Biochemist: A tyrosine flanked by arginines stands out in this largely helical site on our target, an anti-sigma factor antagonist from Bacillota. The binder is a nanobody, numbered sequentially rather than by an antibody scheme.

Target: MEQNMEEYAIIDNYLCIKMPQEVDHHGAAGIRECADRLILDDKVKNIVFDFENTTFMDSSGLGIIIGRYRKISCFGGKVYAINTSERINRILKASGMSAIIEILA

Starting nanobody: QVQLVETGGGLVQPGGSLRLSCTASGFTSDFYIDNWVRQAPGKGLEWLSGINVIGGSTSYADSVKGRFTISRDNAKNTLYLQMNSLQPDDTAVYFCARLTYDEDEDGDDVYMYWGQGTQVTVSS

Predicted complex (target, then binder):
């Protein structure tokens, strides 16, 4: 697995995922696989997507967010976005993602 | 064949109200987020509001908060936008848009579908 586990941190029941510079189909499968394993194995309830390094995101990135939201929402879990650039913020809002993800300042 | 059909547009005086409807048909997706978007003459698209199908969570653009209300009737597969306190700068074509999500063996599929739009004109 080429995705570094240092991009994933679990603090209490929060899984924090550091998203790559470009969130597209090339990296999406790895993120999905690692996140899903951690959710299952470590009793994760809430997810934080960290966009500090992210400059681009396409529909594959939206799929990562939606898919992880669907997995935890049945347990009352919440999904958050942090460190979003103005561009990423616009993408999230224009796609309606504000209805499932809380964007923090 | 998926379809989104908006209705309820028309001419209204400033300060008036309208309720837009969007009926969806043919969708088989696992999850979706429904949105209202508008385009004023000569301008780009402006996202107004969204609602997720599962939790009913809603979100609004600052420009319409407190005046517009999004809601759904799941039994009728119909999305609504109640628009109050309308002003001339609300004049636009209003679209419903559906973001669909499906999980398959090859990954997550996300698509955006659009209706044809309905005209709202607020006379000055």
């Amino acid at each position: 697995m080429e995705q570094n586990m240092e991009e994933y941190a679990i603090i209490d029941n929060y899984l924090c995922i550091k998203m790559p510079q470009e969130v597209d189909h090339h990296g999406a499968a790895g993120i999905r696989e690692c996140a899903d394993r951690l959710i299952l194995d470590d009793k994760v309830k809430n997810i934080v997507f960290d966009f500090e390094n992210t400059t681009f995101m396409d529909s594959s990135g939206l799929g990562i967010i939606i898919g992880r939201y669907r997995k935890i929402s049945c347990f009352g879990g919440k999904v958050y976005a942090i460190n979003t650039s103005e561009r990423i913020n616009r993408i999230l809002k224009a796609s309606g993602m504000s209805a499932i993800i809380e964007i923090l300042a | 064949q998926v379809q989104l059909v908006e209705t309820g547009g028309g001419l209204v005086q400033p300060g008036g109200s309208l309720r837009l409807s969007c009926t969806a048909s043919g969708f088989t997706s696992d999850f979706y987020i429904d949105n209202w978007v508008r385009q004023a003459p000569g301008k780009g698209l402006e996202w107004l509001s969204g609602i997720n199908v599962i939790g009913g969570s809603t979100s609004y653009a600052d420009s319409v908060k407190g005046r517009f209300t999004i809601s759904r009737d799941n039994a009728k597969n119909t999305l609504y936008l109640q628009m109050n306190s309308l002003q001339p700068d609300d004049t636009a074509v209003y679209f419903c848009a559906r973001l669909t999500y499906d999980e398959d063996e090859d990954g997550d599929d996300v698509y955006m579908y659009w209706g044809q739009g309905t005209q709202v004109t607020v006379s000055s």

How do they meet?

Structural biologist: Every structure and binding outcome here is computed, with nothing measured. The binder's F31 and Y101 lie against the target helix bearing I66, Y69 and R70, while its I33 covers target G96, M97 and I100.

Biochemist: What happens to binding if we go with I33H and D108T?

Structural biologist: It is predicted to get much weaker. In CDR1, I33 gives way to a polar ring at a hydrophobic patch. In CDR3, threonine lacks the charge that pairs D108 with target R68. Either could matter, but the variant cannot be placed reliably.

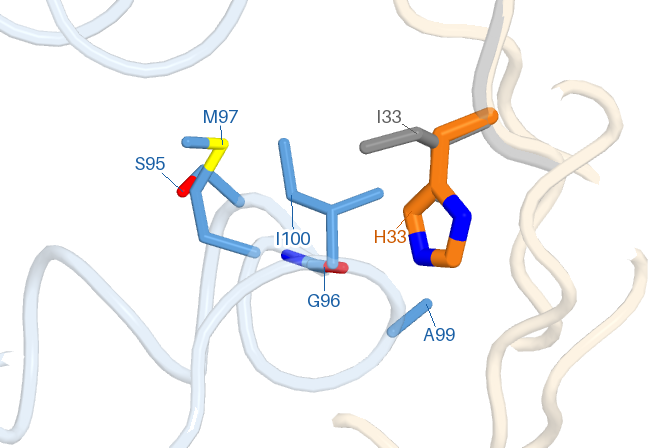
I33H laid onto the earlier pose near target G96, M97 and I100, with the old side chain gray, the new one orange and target residues blue. In every panel, a dashed line is a polar contact in that particular model; the text follows the consensus of the predictions, so the two can differ.

Biochemist: What do N52L and Y101F do to affinity?

Structural biologist: They raise predicted affinity, giving a new running best. In CDR2, leucine trades a hydrogen bond to target Y69 for nonpolar contact with it, still touching I100. In CDR3, phenylalanine keeps tyrosine's contacts, although binder D108 loses its salt bridge to target R68. Leucine plausibly suits its greasy neighbours, but this trial cannot separate the mutations.

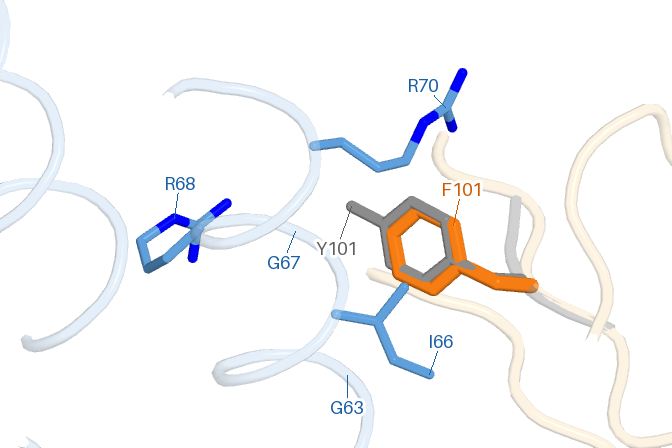
Y101F beside target G63, I66, G67 and R70.

Biochemist: Would the I33Q, L52V variant bind better or worse than the running best?

Structural biologist: Far worse, by prediction, with no dependable binding arrangement. Both original side chains meet target I100. Glutamine adds polarity and valine shortens the reach, which could undermine that shared hydrophobic patch.

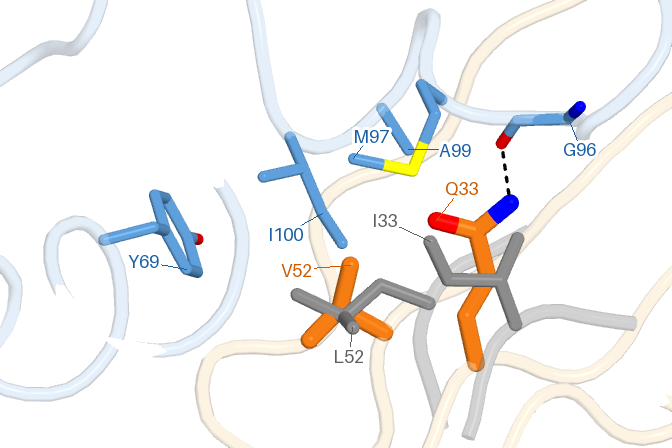
I33Q and L52V near target Y69, M97 and I100.

Biochemist: Is binding impaired by L52A, D108Y and M112I?

Structural biologist: Yes, severely in the prediction. Alanine trims the side chain meeting target Y69 and I100, tyrosine removes the charge now paired with target R32, and isoleucine reshapes a CDR3 contact with target S95. The new contacts are too uncertain to assign blame.

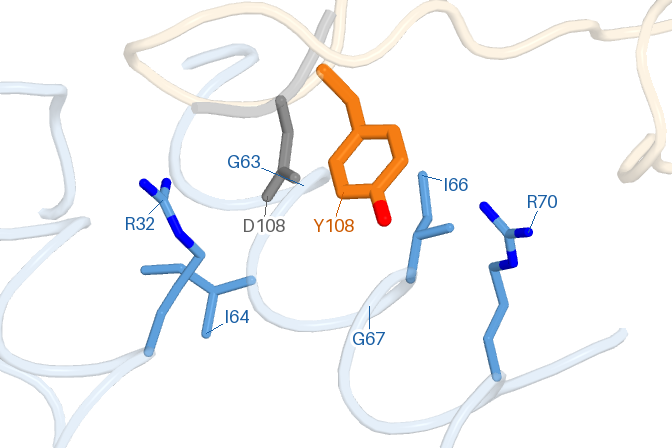
D108Y near target R32, G63 and G67.

Biochemist: What happens with S57G, G107S and M112D?

Structural biologist: Modelled binding gets weaker. Glycine removes a CDR2 hydrogen bond to the backbone of target A99, and aspartate fails to keep methionine's contact with target S95. Binder position 107 only grazes target R32 either way. Binder D108 regains its bridge to target R68, apparently without compensating.

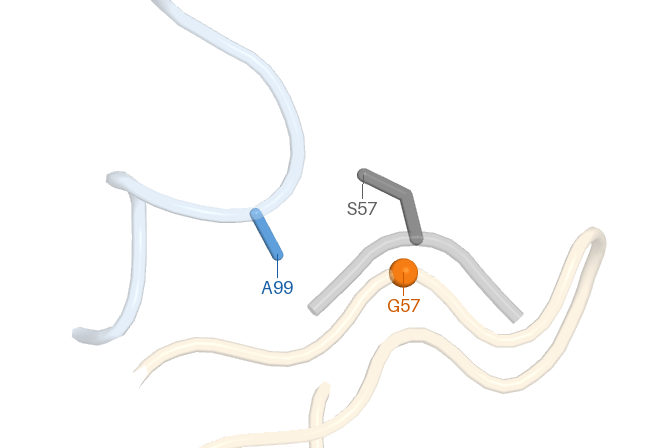
S57G beside target A99.

Biochemist: What does D108E alone do to affinity?

Structural biologist: It raises computed affinity and is carried forward. Aspartate pairs with target R32, whereas glutamate rests against R32 and pairs with R68, still touching G63. The extra methylene probably lets it serve both arginines, outweighing a lost salt bridge between binder D30 and target R70.

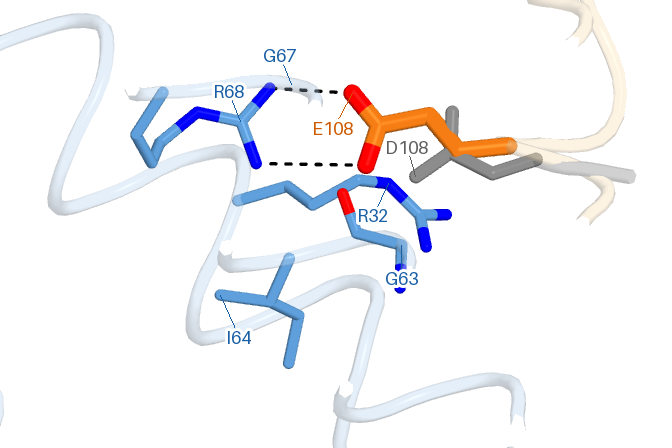
D108E with target R32, G63 and R68.

Biochemist: Would E108Y with M112D bind better or worse?

Structural biologist: Much worse is the expectation, and no trustworthy complex emerges. Tyrosine cannot form glutamate's salt bridge to target R68, while aspartate puts a short, charged group where methionine meets target S95. Both may contribute.

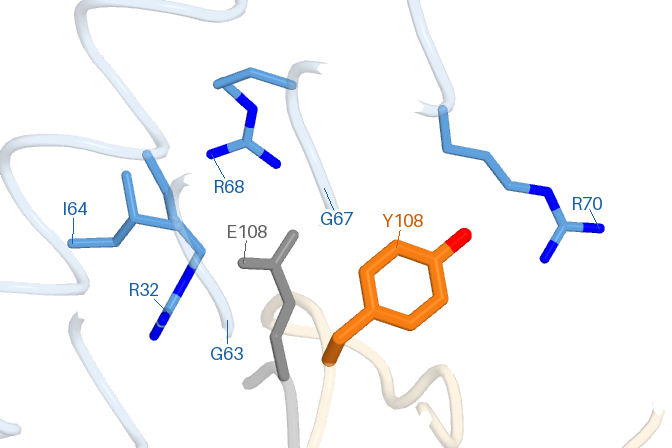
E108Y near target R32, G63 and R68.

Biochemist: Is binding impaired by S57D?

Structural biologist: No, predicted binding is preserved, and the running best stays. The hydrogen bond to target A99 gives way to glancing contact with Y69 and A99, suggesting that this bond is dispensable.

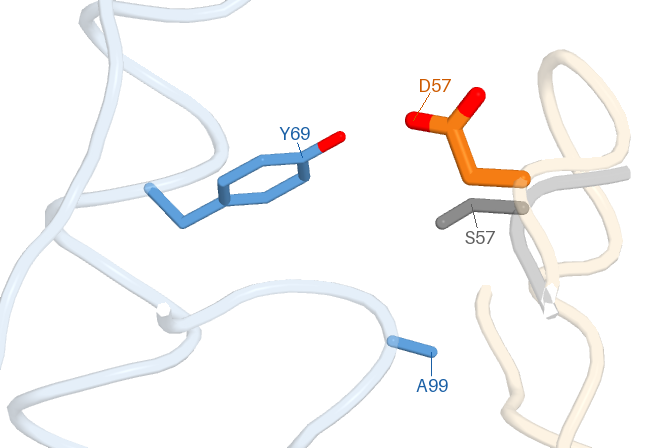
S57D beside target Y69 and A99.

Biochemist: What happens if we go with L52A, F101V and E108F?

Structural biologist: Predicted binding weakens sharply. Alanine loses target Y69 and scarcely reaches I100. Valine keeps only target I66, where the ring also covers G63, G67 and R70. Binder F108 touches target G63 and G67 but cannot form the bridge to R68. Lost coverage and lost charge are both plausible causes.

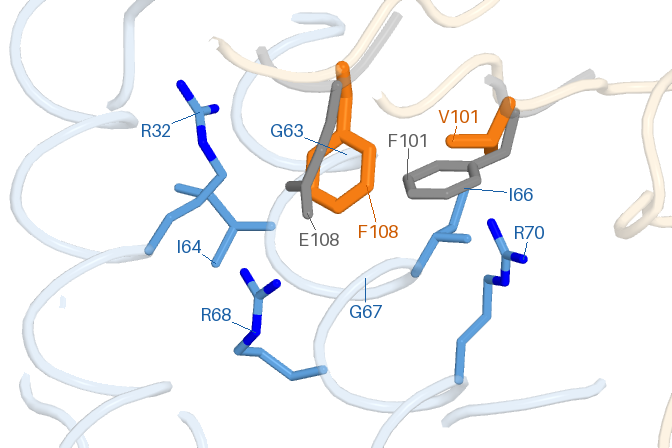
E108F and F101V with target G63, I66, G67 and R68.

Biochemist: What do Y32A and E108Y do to affinity?

Structural biologist: They greatly lower expected affinity, leaving the binder's placement uncertain. The acid facing target R68 disappears again. Binder Y32, in CDR1, has no stable target contact, so any contribution from it may be indirect, perhaps through loop shape.

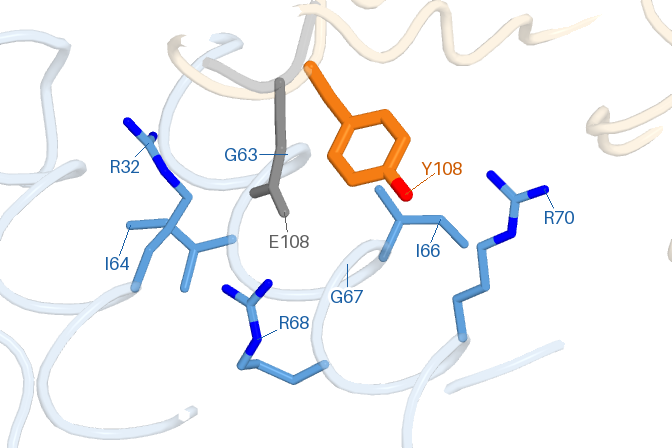
E108Y beside target R32, G67 and R68.

Biochemist: Would N35Y, F101W and E108Y together bind better or worse?

Structural biologist: Far worse as modelled, without a reliable fit. Binder N35 only brushes target S95 and G96, and binder F101 already lies against the helix, so enlarging them may cause crowding. Every variant with tyrosine at binder position 108 has fared badly, but always alongside other mutations.

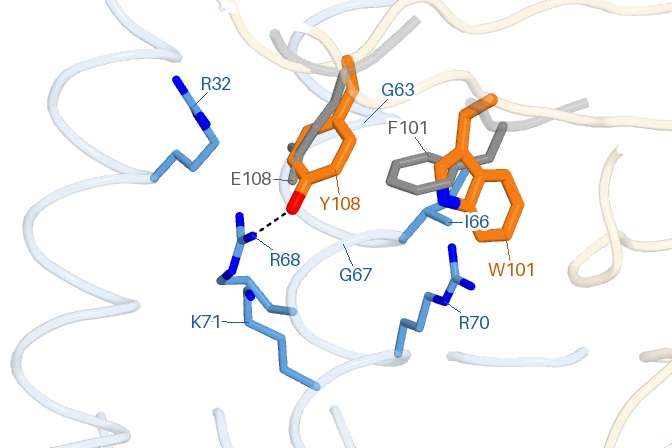
E108Y and F101W near target R32, I66, R68 and R70.

Biochemist: Is binding impaired by I54G, S59E and F101Y?

Structural biologist: Not at all; predicted binding is enhanced, and this becomes the running best. In CDR2, position 54 makes no lasting target contact either way, and position 59 keeps touching target S98. Tyrosine covers the same residues as phenylalanine. Binder D30 regains its bridge to target R70, while binder L99 leaves target S95. These contacts don't reveal which mutation helps.

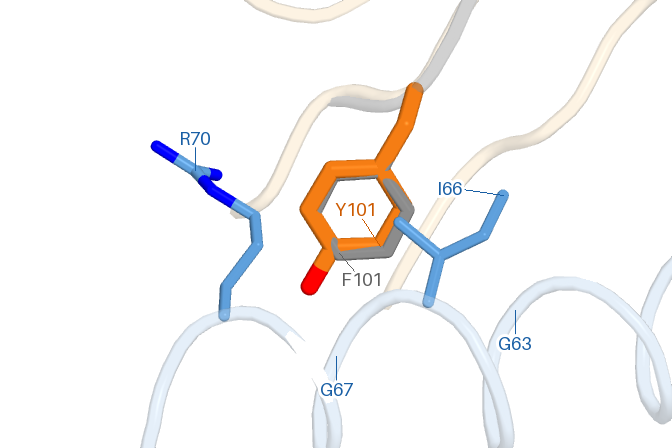
F101Y against target G63, I66, G67 and R70.

Biochemist: What happens to binding with F31T?

Structural biologist: It gets much weaker in the prediction. This CDR1 ring spans target I66, Y69 and R70, whereas threonine retains only R70, with a hydrogen bond. Binder D30 also loses its bridge, and binder I33 loses target I100. A small polar group seems a poor substitute for broad aromatic contact.

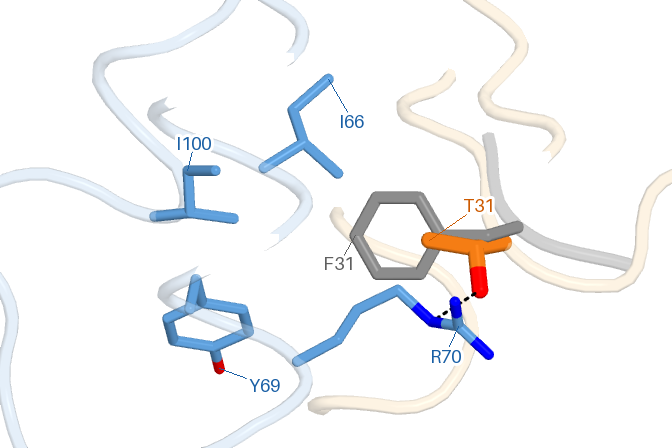
F31T with target I66, Y69, R70 and I100.

Biochemist: What do E59S and E108D do to affinity?

Structural biologist: They lower modelled affinity. Serine still meets target S98, but aspartate keeps only target G63, losing R32 and R68. That fits the earlier benefit of the longer acid, although E59S may contribute too.

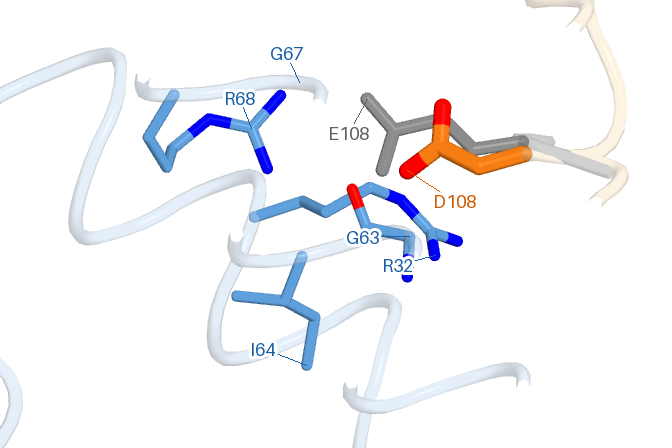
E108D beside target R32, G63 and R68.

Biochemist: Would Y101F alone bind better or worse than the running best?

Structural biologist: Neither; it is predicted to be about the same, so tyrosine stays. Both rings cover target G63, I66, G67 and R70, and the hydroxyl appears to add little. That hints that the earlier gains accompanying these ring swaps come from N52L and from I54G or S59E.

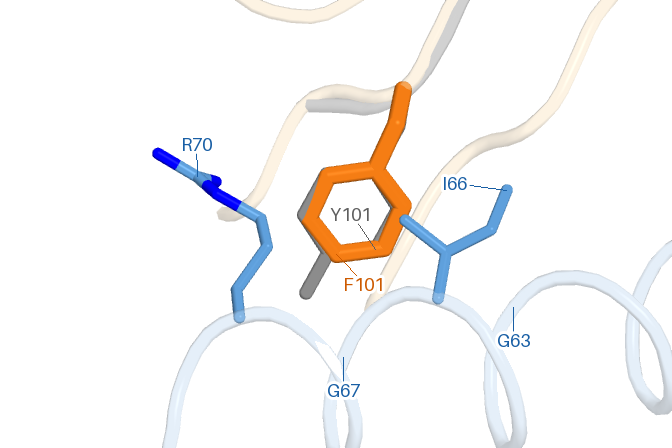
Y101F against target G63, I66, G67 and R70.

Biochemist: Is binding impaired by L52A, E59S and E108D?

Structural biologist: Yes, heavily, according to the prediction. Serine keeps target S98, and aspartate here bridges to target R32 and R68, but alanine loses target Y69 and only skims A99 and I100. Binder D30 also loses its bridge. Since E59S and E108D cost less without L52A, leucine's bulk appears important.

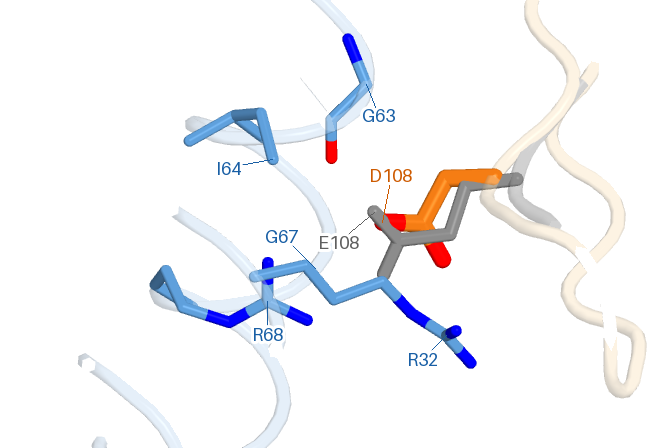
E108D near target R32, G63 and R68.

Biochemist: What happens if we go with Y101L?

Structural biologist: Computed binding gets far weaker. Leucine holds target I66 but gives up G63, G67 and R70, and a new salt bridge from binder E103 to target R70 doesn't rescue it. The glycines probably leave a flat stretch of helix that a ring covers better than a branched chain.

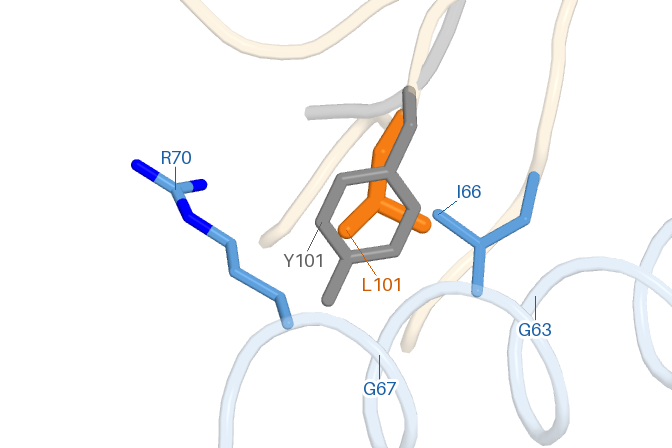
Y101L beside target G63, I66, G67 and R70.

Biochemist: What does Y101E do to affinity?

Structural biologist: It lowers predicted affinity steeply. Glutamate pairs with target R70 but abandons G63, I66 and G67, while binder E108 ends up near the like-charged target D36. The salt bridge apparently cannot repay the loss of the ring.

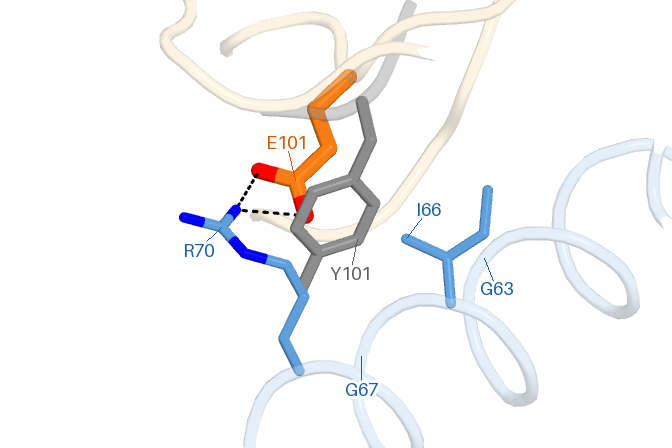
Y101E with target G63, I66, G67 and R70.

Biochemist: Which design is best overall?

Structural biologist: The one carrying N52L, I54G, S59E and D108E, with Y101 restored. It is predicted to bind far better than the start, through a confidently modelled interface.

Final nanobody: QVQLVETGGGLVQPGGSLRLSCTASGFTSDFYIDNWVRQAPGKGLEWLSGILVGGGSTEYADSVKGRFTISRDNAKNTLYLQMNSLQPDDTAVYFCARLTYDEDEDGEDVYMYWGQGTQVTVSS

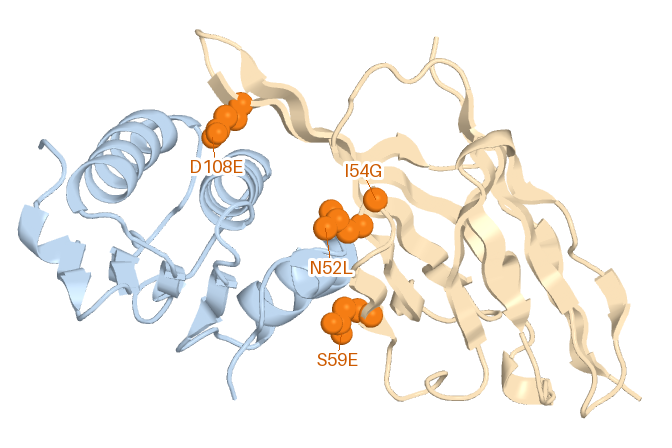
The final complex, with the target pale blue, the binder pale orange and side chains that differ from the start as orange spheres.

Biochemist: So what does this target want from a binder?

Structural biologist: The predictions favor aromatic rings against its helix: phenylalanine at binder position 31, and tyrosine or phenylalanine at 101. Beside them, they favor binder L52 against target Y69 and I100, and probably binder I33 over target G96, M97 and I100, though I33 never changes alone.

They also favor acids facing the arginines, especially binder E108 reaching target R68, with binder D30 pairing with target R70. Binder V110 and M112 add contacts with target L62 and S95, while binder G54 and E59 come with a gain that neither can claim individually. Binder position 57 tolerates aspartate.

The predictions argue against replacing the rings with smaller, nonaromatic side chains, even for a new hydrogen bond or salt bridge, and against shrinking binder L52. Less certainly, because these mutations come in combinations, they disfavor polar residues at binder position 33, uncharged ones at 108 and aspartate at 112.